# Fitting a nanobody to an Acidobacteriota hydrolase

An arginine on a helix of this Acidobacteriota hydrolase offers a long, positively charged side chain amid alanines, leucines and other charged residues. Here a nanobody is mutated against that surface, each variant built on and compared with the best design so far. All structures and binding outcomes are computed, not measured.

Target sequence: MASKDNNSRRTIAVDFDGVIADYDGYKGVGVLGAPRGDVRDALALLRAEGWKIVIHTTRGHEEVGEYLRSNLIPHDEINSNSDYRTQGPKPVADVYWDDRAVCYSGDARSDIDRIRAFRTWSGRE

Starting nanobody: QVQLQESGGGLVQAGGSLRLSCAVSGITFSISVMYWYRQAPGKQRELVAIIDNRLLTEYADSAKGRFTISRDNTKNTVYLQMDNLKPEDTAVYYCNALRRFNHYWGQGTQVTVSS

A model of the two together, with the target as the first chain:
Amino acid sequence: MASKDNNSRRTIAVDFDGVIADYDGYKGVGVLGAPRGDVRDALALLRAEGWKIVIHTTRGHEEVGEYLRSNLIPHDEINSNSDYRTQGPKPVADVYWDDRAVCYSGDARSDIDRIRAFRTWSGRE
Amino acid sequence: QVQLQESGGGLVQAGGSLRLSCAVSGITFSISVMYWYRQAPGKQRELVAIIDNRLLTEYADSAKGRFTISRDNTKNTVYLQMDNLKPEDTAVYYCNALRRFNHYWGQGTQVTVSS
């Protein structure tokens, strides 16, 4: 179990496709969407408040790293959080920002309907 | 009222250096994220550099290794040191402050790099 002390910075883990970059479905290695300026601004504001920014992606490290640098996207690490020692691959974060997520509500019965109704690649309902 | 005033632009020969300054008032500078943008004639405005209140920076590829963004919170001023200037760096340079999703812009300062 990872620990957090009173002086630890808070961490956000941010998905790449569909959050940082426009995304309407996987189209192959090297096909990356345009950067979202409002997300860049949000990450800049969060880092200014003392948040650590971890990019959480299924894409290759070098490809994403180059994209982030080229588009001036604030970030600290990709697919890792060196503030913690853990055995699994999922980086520790206080918040996971992802366009494909359902927060556990404390009631799986109600959550399963949200999961079943979830629509990817669209911000519309 | 928020004011951003750039200074330090001008005409310089290729290979030369300039230091831009941007004095900020009317917002809490010490917690603002500061940007430098530039816009060449006939081109879209592009982001050049970012510095936050924790002094973390990001640079456009065209600026890396040649430009340095810095800030002085005691003077409420952000700087852009531009070295090894190229004719392609000719543009109006704009200071921008981001605070609570509001962007505040300066009037811009012209940088002209002659060959």

Numbering is sequential along each chain, not an antibody scheme. The arginine is the target's Arg47, and it forms a salt bridge with the binder's Glu58 in CDR2. The rest of CDR2 lies around the target's Ala48 and Leu72, while CDR3 covers the target's Asp41, Ala42 and Leu45. All mutations are in the binder.

## CDR2 against Arg47, Ala48 and Leu72

After p.Asp52Asn and p.Glu58Trp together, predicted affinity is far lower. The binder's Asp52 packs on the target's Ala48, and Glu58 pairs with Arg47 while resting on Leu72. The variant has no reliable pose. Tryptophan cannot form the salt bridge, a plausible cost, but both mutations remove a negative charge and their effects cannot be separated.

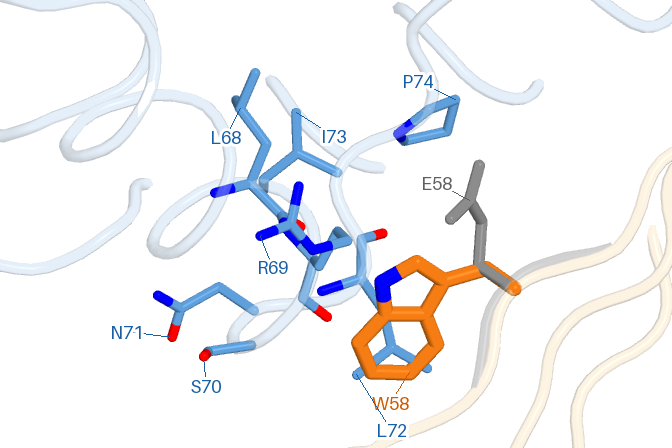
p.Glu58Trp overlaid on the earlier pose near the target's Arg69, Leu72 and Pro74, with the old side chain gray, the new one orange and target residues blue. Each close-up shows one of several predicted models, with close polar atoms joined by dashes; only those that persist from model to model count as bonds in the text.

Checked in silico, p.Asn53Leu looks like a downgrade. The binder's Asn53 packs on the target's Ala48 and hydrogen-bonds to its backbone. Leucine is similar in size but has no polar group to make that bond, which may be why this variant cannot be placed with confidence.

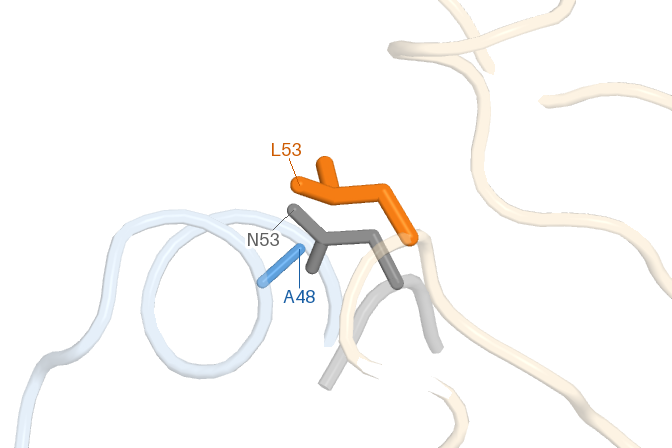
p.Asn53Leu beside the target's Ala48.

The binder bearing p.Ile50Leu is predicted to underperform the best design so far. Its Ile50 sits against the target's Leu72, whereas leucine only grazes it. The two side chains differ just in where they branch, so shape probably matters here as well as hydrophobicity.

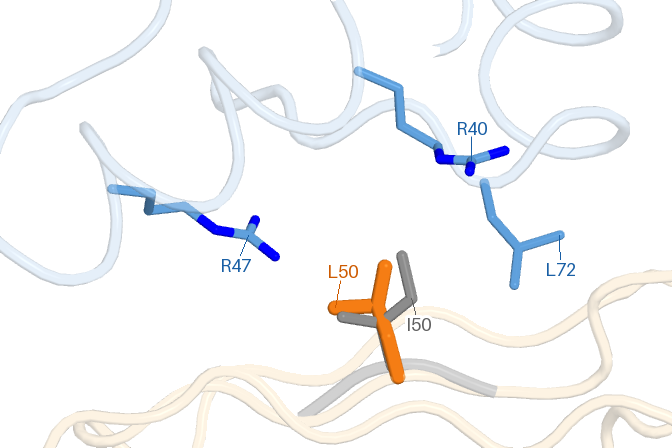
p.Ile50Leu with the target's Arg40, Arg47 and Leu72.

In the model, p.Arg54His renders the binder less potent. The binder's Arg54 lies across the target's Ala48 and Gly50, where the helix ends. Histidine keeps Ala48 and adds hydrogen bonds to the backbone of Arg47 and Ala48, but no longer packs on Gly50. New hydrogen bonds do not guarantee a better prediction.

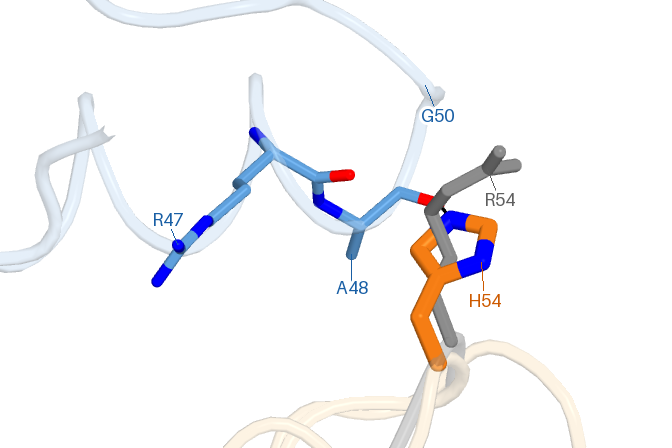
p.Arg54His with the target's Arg47, Ala48 and Gly50.

After p.Asp52Lys, computed affinity is far lower. A short acid resting on the target's Ala48 becomes a long base, and no dependable pose emerges. Repulsion from the nearby Arg47 is possible. Since the earlier asparagine variant also fared badly, though with a second mutation, the acid itself may be valuable.

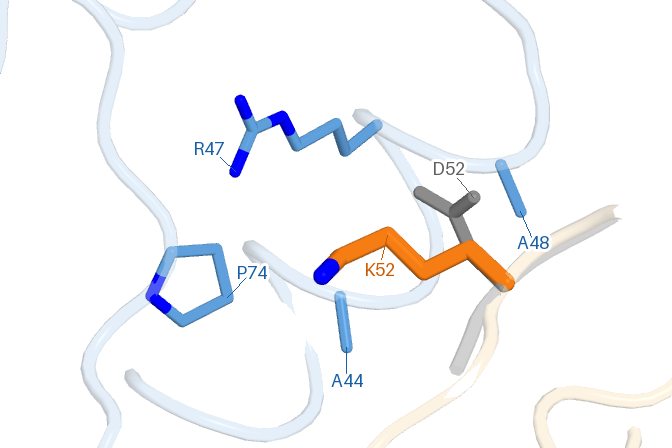
p.Asp52Lys among the target's Ala44, Arg47, Ala48 and Pro74.

## CDR3 against Ala42 and Leu45

Checked computationally, p.Phe101Lys looks like a large downgrade. The binder's Phe101 covers the target's Ala42 and Leu45, a small nonpolar patch, and with lysine the pose is uncertain. Placing a charge on such a patch probably costs hydration that the surface cannot repay.

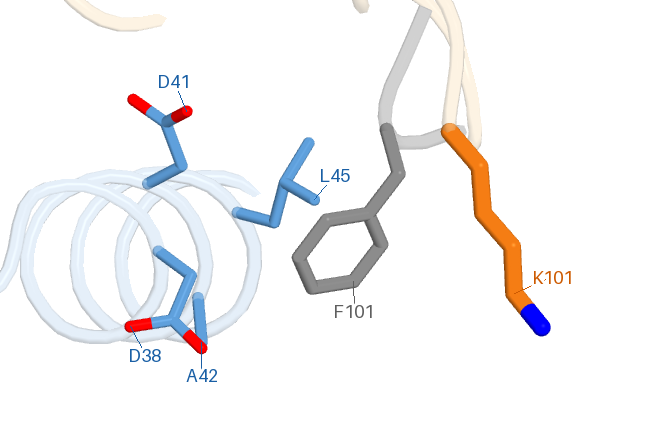
p.Phe101Lys overlaid on the earlier pose, with the target's Asp38, Asp41, Ala42 and Leu45.

The binder bearing p.Arg100Ile is predicted to fall short of the best design so far. Its Arg100 only brushes the target's Leu45, yet the isoleucine variant has no trustworthy pose. So faint a contact does not explain the result; loop shape or overall charge may be involved.

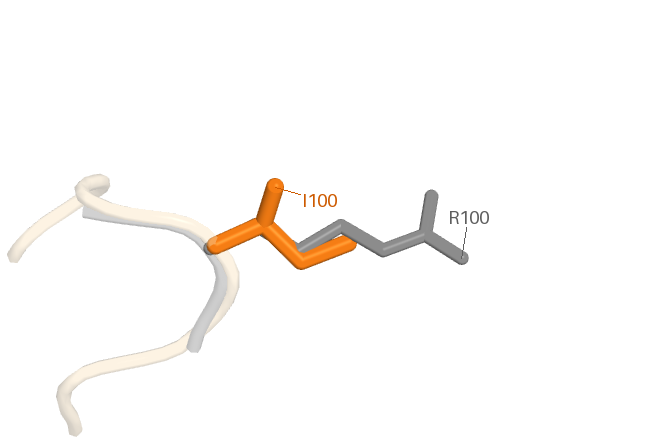
p.Arg100Ile, with no target residue close enough to draw.

## Along CDR2, from Gly50 to Leu72

p.Arg54Leu renders the binder less potent in the prediction. Where the binder's arginine packs on the target's Ala48 and Gly50, leucine makes only glancing contact with those two and Arg47. A hydrophobic side chain seems to offer little here if it does not settle onto the helix end.

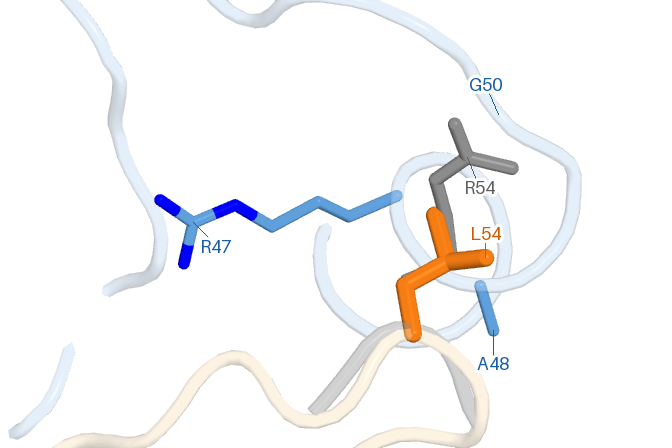
p.Arg54Leu with the target's Arg47, Ala48 and Gly50.

After p.Leu56His, predicted affinity is higher, and this becomes the best design so far. Both side chains pack on the target's Arg47, while the binder's Arg54 loses its packing on Ala48. The contacts show no obvious gain, but a polar ring may be a better neighbor for arginine's charged tip than leucine is.

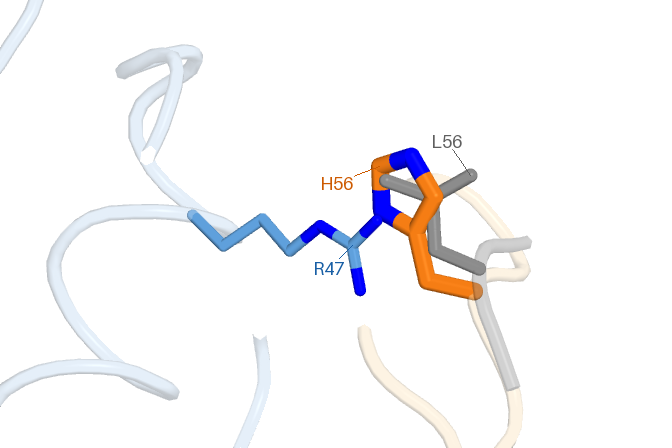
p.Leu56His against the target's Arg47.

Checked in silico, p.Ser32Leu with p.Tyr59Phe looks like an upgrade, and both are carried forward. The binder's position 32, in CDR1, has no lasting target contact before or after, and position 59 just skims the target's Arg69 and Leu72 either way. Elsewhere, the binder's Arg54 regains Ala48 and Phe101 now packs on Asp41. The benefit may be indirect, and neither mutation can be credited alone.

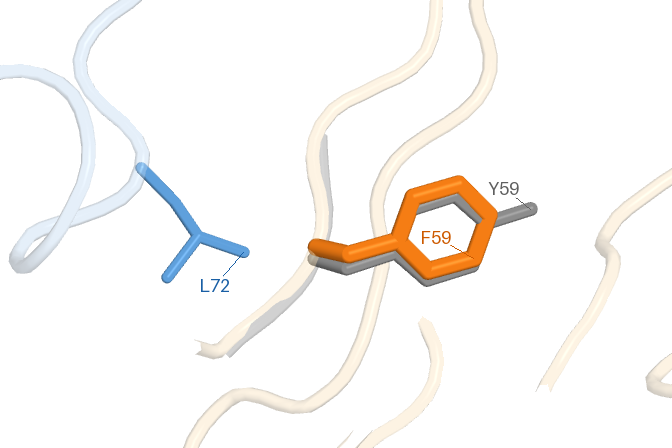
p.Tyr59Phe near the target's Leu72.

## CDR3 and the helix around Asp41

The binder bearing p.Arg100Ser and p.Phe101Tyr is predicted to underperform the best design so far. Serine, like arginine, hardly reaches the target's Leu45. Tyrosine keeps Leu45 but loses phenylalanine's packing on Asp41 and Ala42, although the binder's framework Tyr37 gains a hydrogen bond to the target's Arg40. Reduced coverage could matter, but so could losing Arg100, whose replacement has already proved costly alone.

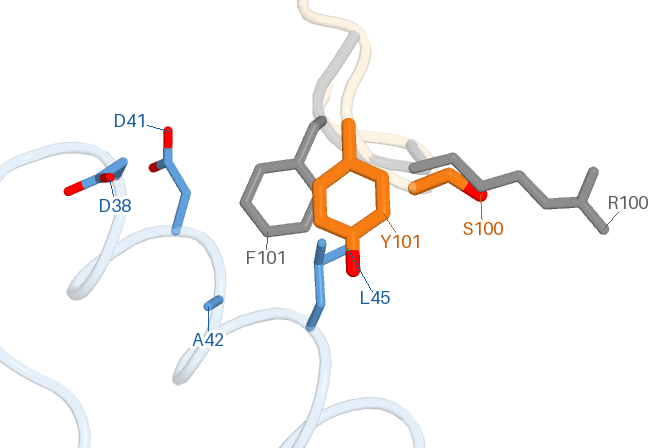
p.Phe101Tyr and p.Arg100Ser with the target's Asp38, Asp41, Ala42 and Leu45.

p.Arg99Tyr leaves the binder's predicted potency about the same and is not kept. Neither residue holds a steady contact with the target, which fits the indifference to such different chemistry.

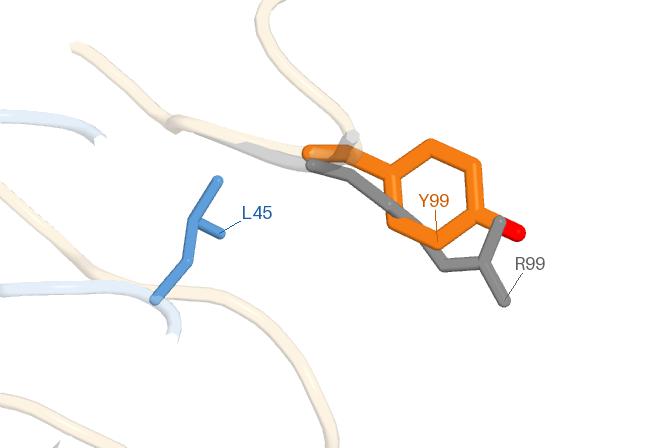
p.Arg99Tyr with the target's Leu45.

After p.Asn53Phe and p.Phe101Val, computed affinity is about the same, so neither is kept. The binder's Asn53 by now scarcely meets the target's Ala48, and phenylalanine packs on it. The short valine gives up steady contact with Asp41, Ala42 and Leu45.

Meanwhile, the binder's Val33 reaches the target's Leu45 and Tyr37 bonds to Arg40. The binder's Arg54 loses a hydrogen bond it has acquired to the backbone of the target's Glu49, and Lys64 is no longer near the like-charged Arg69. Gains and losses may cancel, so neither mutation is shown to be neutral alone.

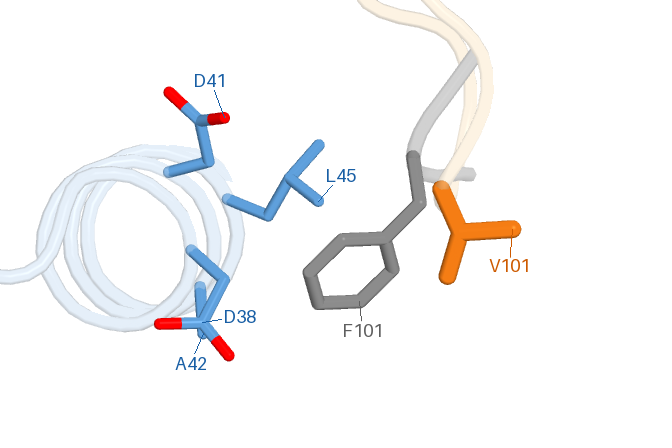
p.Phe101Val with the target's Asp38, Asp41, Ala42 and Leu45.

Checked computationally, p.Phe101Met looks like an upgrade and becomes the best design so far. Methionine keeps the packing on the target's Asp41, Ala42 and Leu45 and extends it to Asp38. A flexible, uncharged chain may follow the helix better than a rigid ring. The binder's Val33 also packs on Leu45 and Tyr37 bonds to Arg40, though both contacts have appeared before without a net gain.

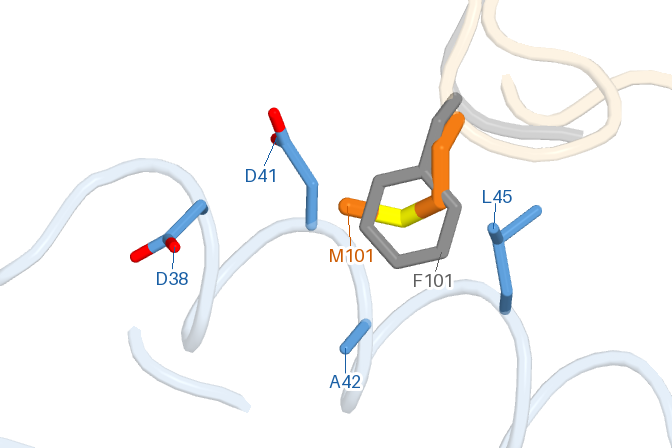
p.Phe101Met with the target's Asp38, Asp41, Ala42 and Leu45.

The binder bearing p.Leu98Asp and p.Arg100Asn is predicted to perform far below the best design so far. Its Leu98 packs on the target's Asp41 and Leu45. Aspartate still meets Leu45 but sets a negative charge beside Asp41, while position 100 stays at the fringe of Leu45. Repulsion is a likely contributor, though losing Arg100 may add to it.

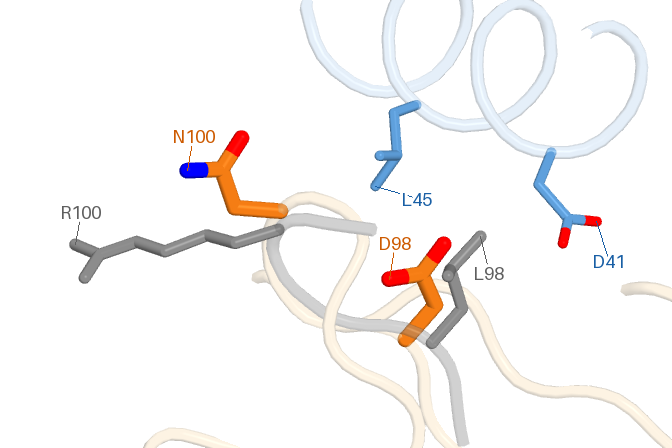
p.Leu98Asp and p.Arg100Asn with the target's Asp41 and Leu45.

## The helix end and the charged side chains

In the model, p.Arg54Pro renders the binder neither more nor less potent, and arginine stays. The binder's Arg54 now hydrogen-bonds to the backbone of the target's Ala48 and Glu49 and packs on Ala48 and Gly50. Proline retains only the Ala48 packing, so contacts do not explain the tie. It may compensate by stiffening the loop, which histidine and leucine, tested in an earlier design, would not do.

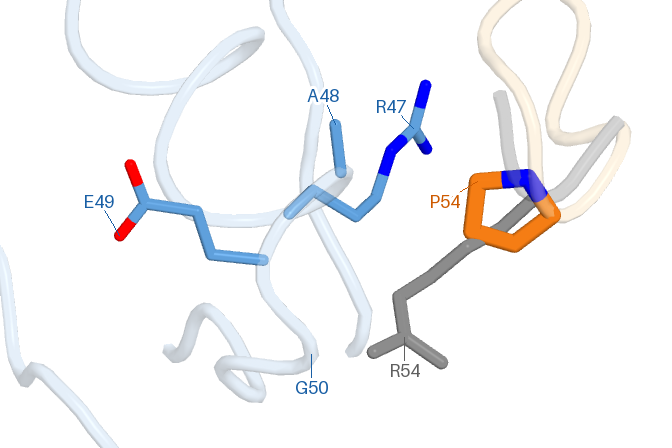
p.Arg54Pro with the target's Arg47, Ala48, Glu49 and Gly50.

After p.Glu58Gln and p.Leu98Glu, predicted affinity is far lower, and the pose is unresolved. Glutamine has the shape of the binder's Glu58, which rests on the target's Leu72, but lacks the charge that pairs with Arg47. Glutamate at 98 puts an acid where leucine packs on Asp41 and Leu45. Either change, or both, could be responsible.

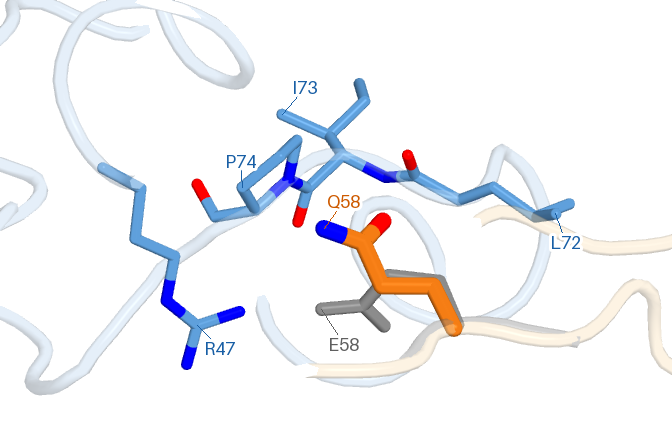
p.Glu58Gln overlaid on the earlier pose, with the target's Arg47, Leu72 and Pro74.

Checked in silico, p.His56Asn looks like a wash, so histidine stays. Both side chains pack on the target's Arg47. Asparagine's showing suggests that polarity, more than the ring itself, is what suits this position.

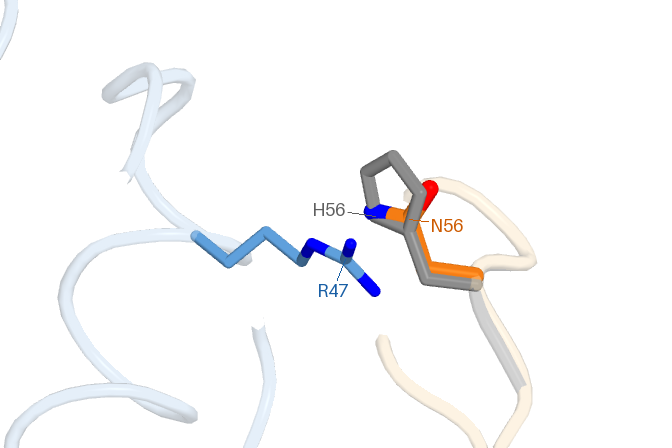
p.His56Asn against the target's Arg47.

## What the hydrolase wants from a binder

The best design overall carries p.Ser32Leu, p.Leu56His, p.Tyr59Phe and p.Phe101Met. It is predicted to bind far better than the starting nanobody, with a confidently modelled interface.

Final nanobody: QVQLQESGGGLVQAGGSLRLSCAVSGITFSILVMYWYRQAPGKQRELVAIIDNRLHTEFADSAKGRFTISRDNTKNTVYLQMDNLKPEDTAVYYCNALRRMNHYWGQGTQVTVSS

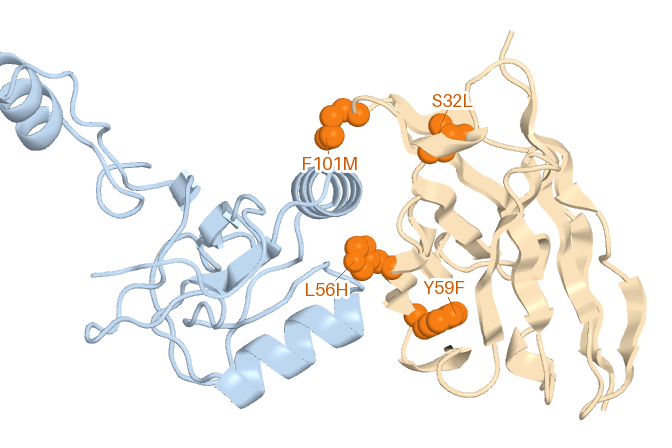
The whole final complex, with the target pale blue, the binder pale orange and side chains that differ from the start as orange spheres.

Around the target's Arg47 and Ala48, the predictions favor a binder with Glu58 for the salt bridge, a polar residue such as histidine or asparagine at 56, and Asp52. Arginine or proline suits position 54. On the target's Leu72, they prefer isoleucine to leucine at binder position 50.

Across the target's Asp38, Asp41, Ala42 and Leu45, they favor uncharged packing, with leucine at binder position 98 and methionine at 101. The binder's Tyr35 and His103 hydrogen-bond to Asp41, Tyr37 to Arg40 and Asp61 to Ser70, while Val33 and Leu47 add packing, though none of these was mutated. Leu32 and Phe59 are supported only as a pair, and position 99 tolerates tyrosine.

The predictions argue against lysine at binder positions 52 or 101, histidine or leucine at 54, leucine at 53, and replacing Arg100 despite its slight contact. They also disfavor an acid at 98 or the loss of the acid at 58, although those changes were only tested alongside other mutations.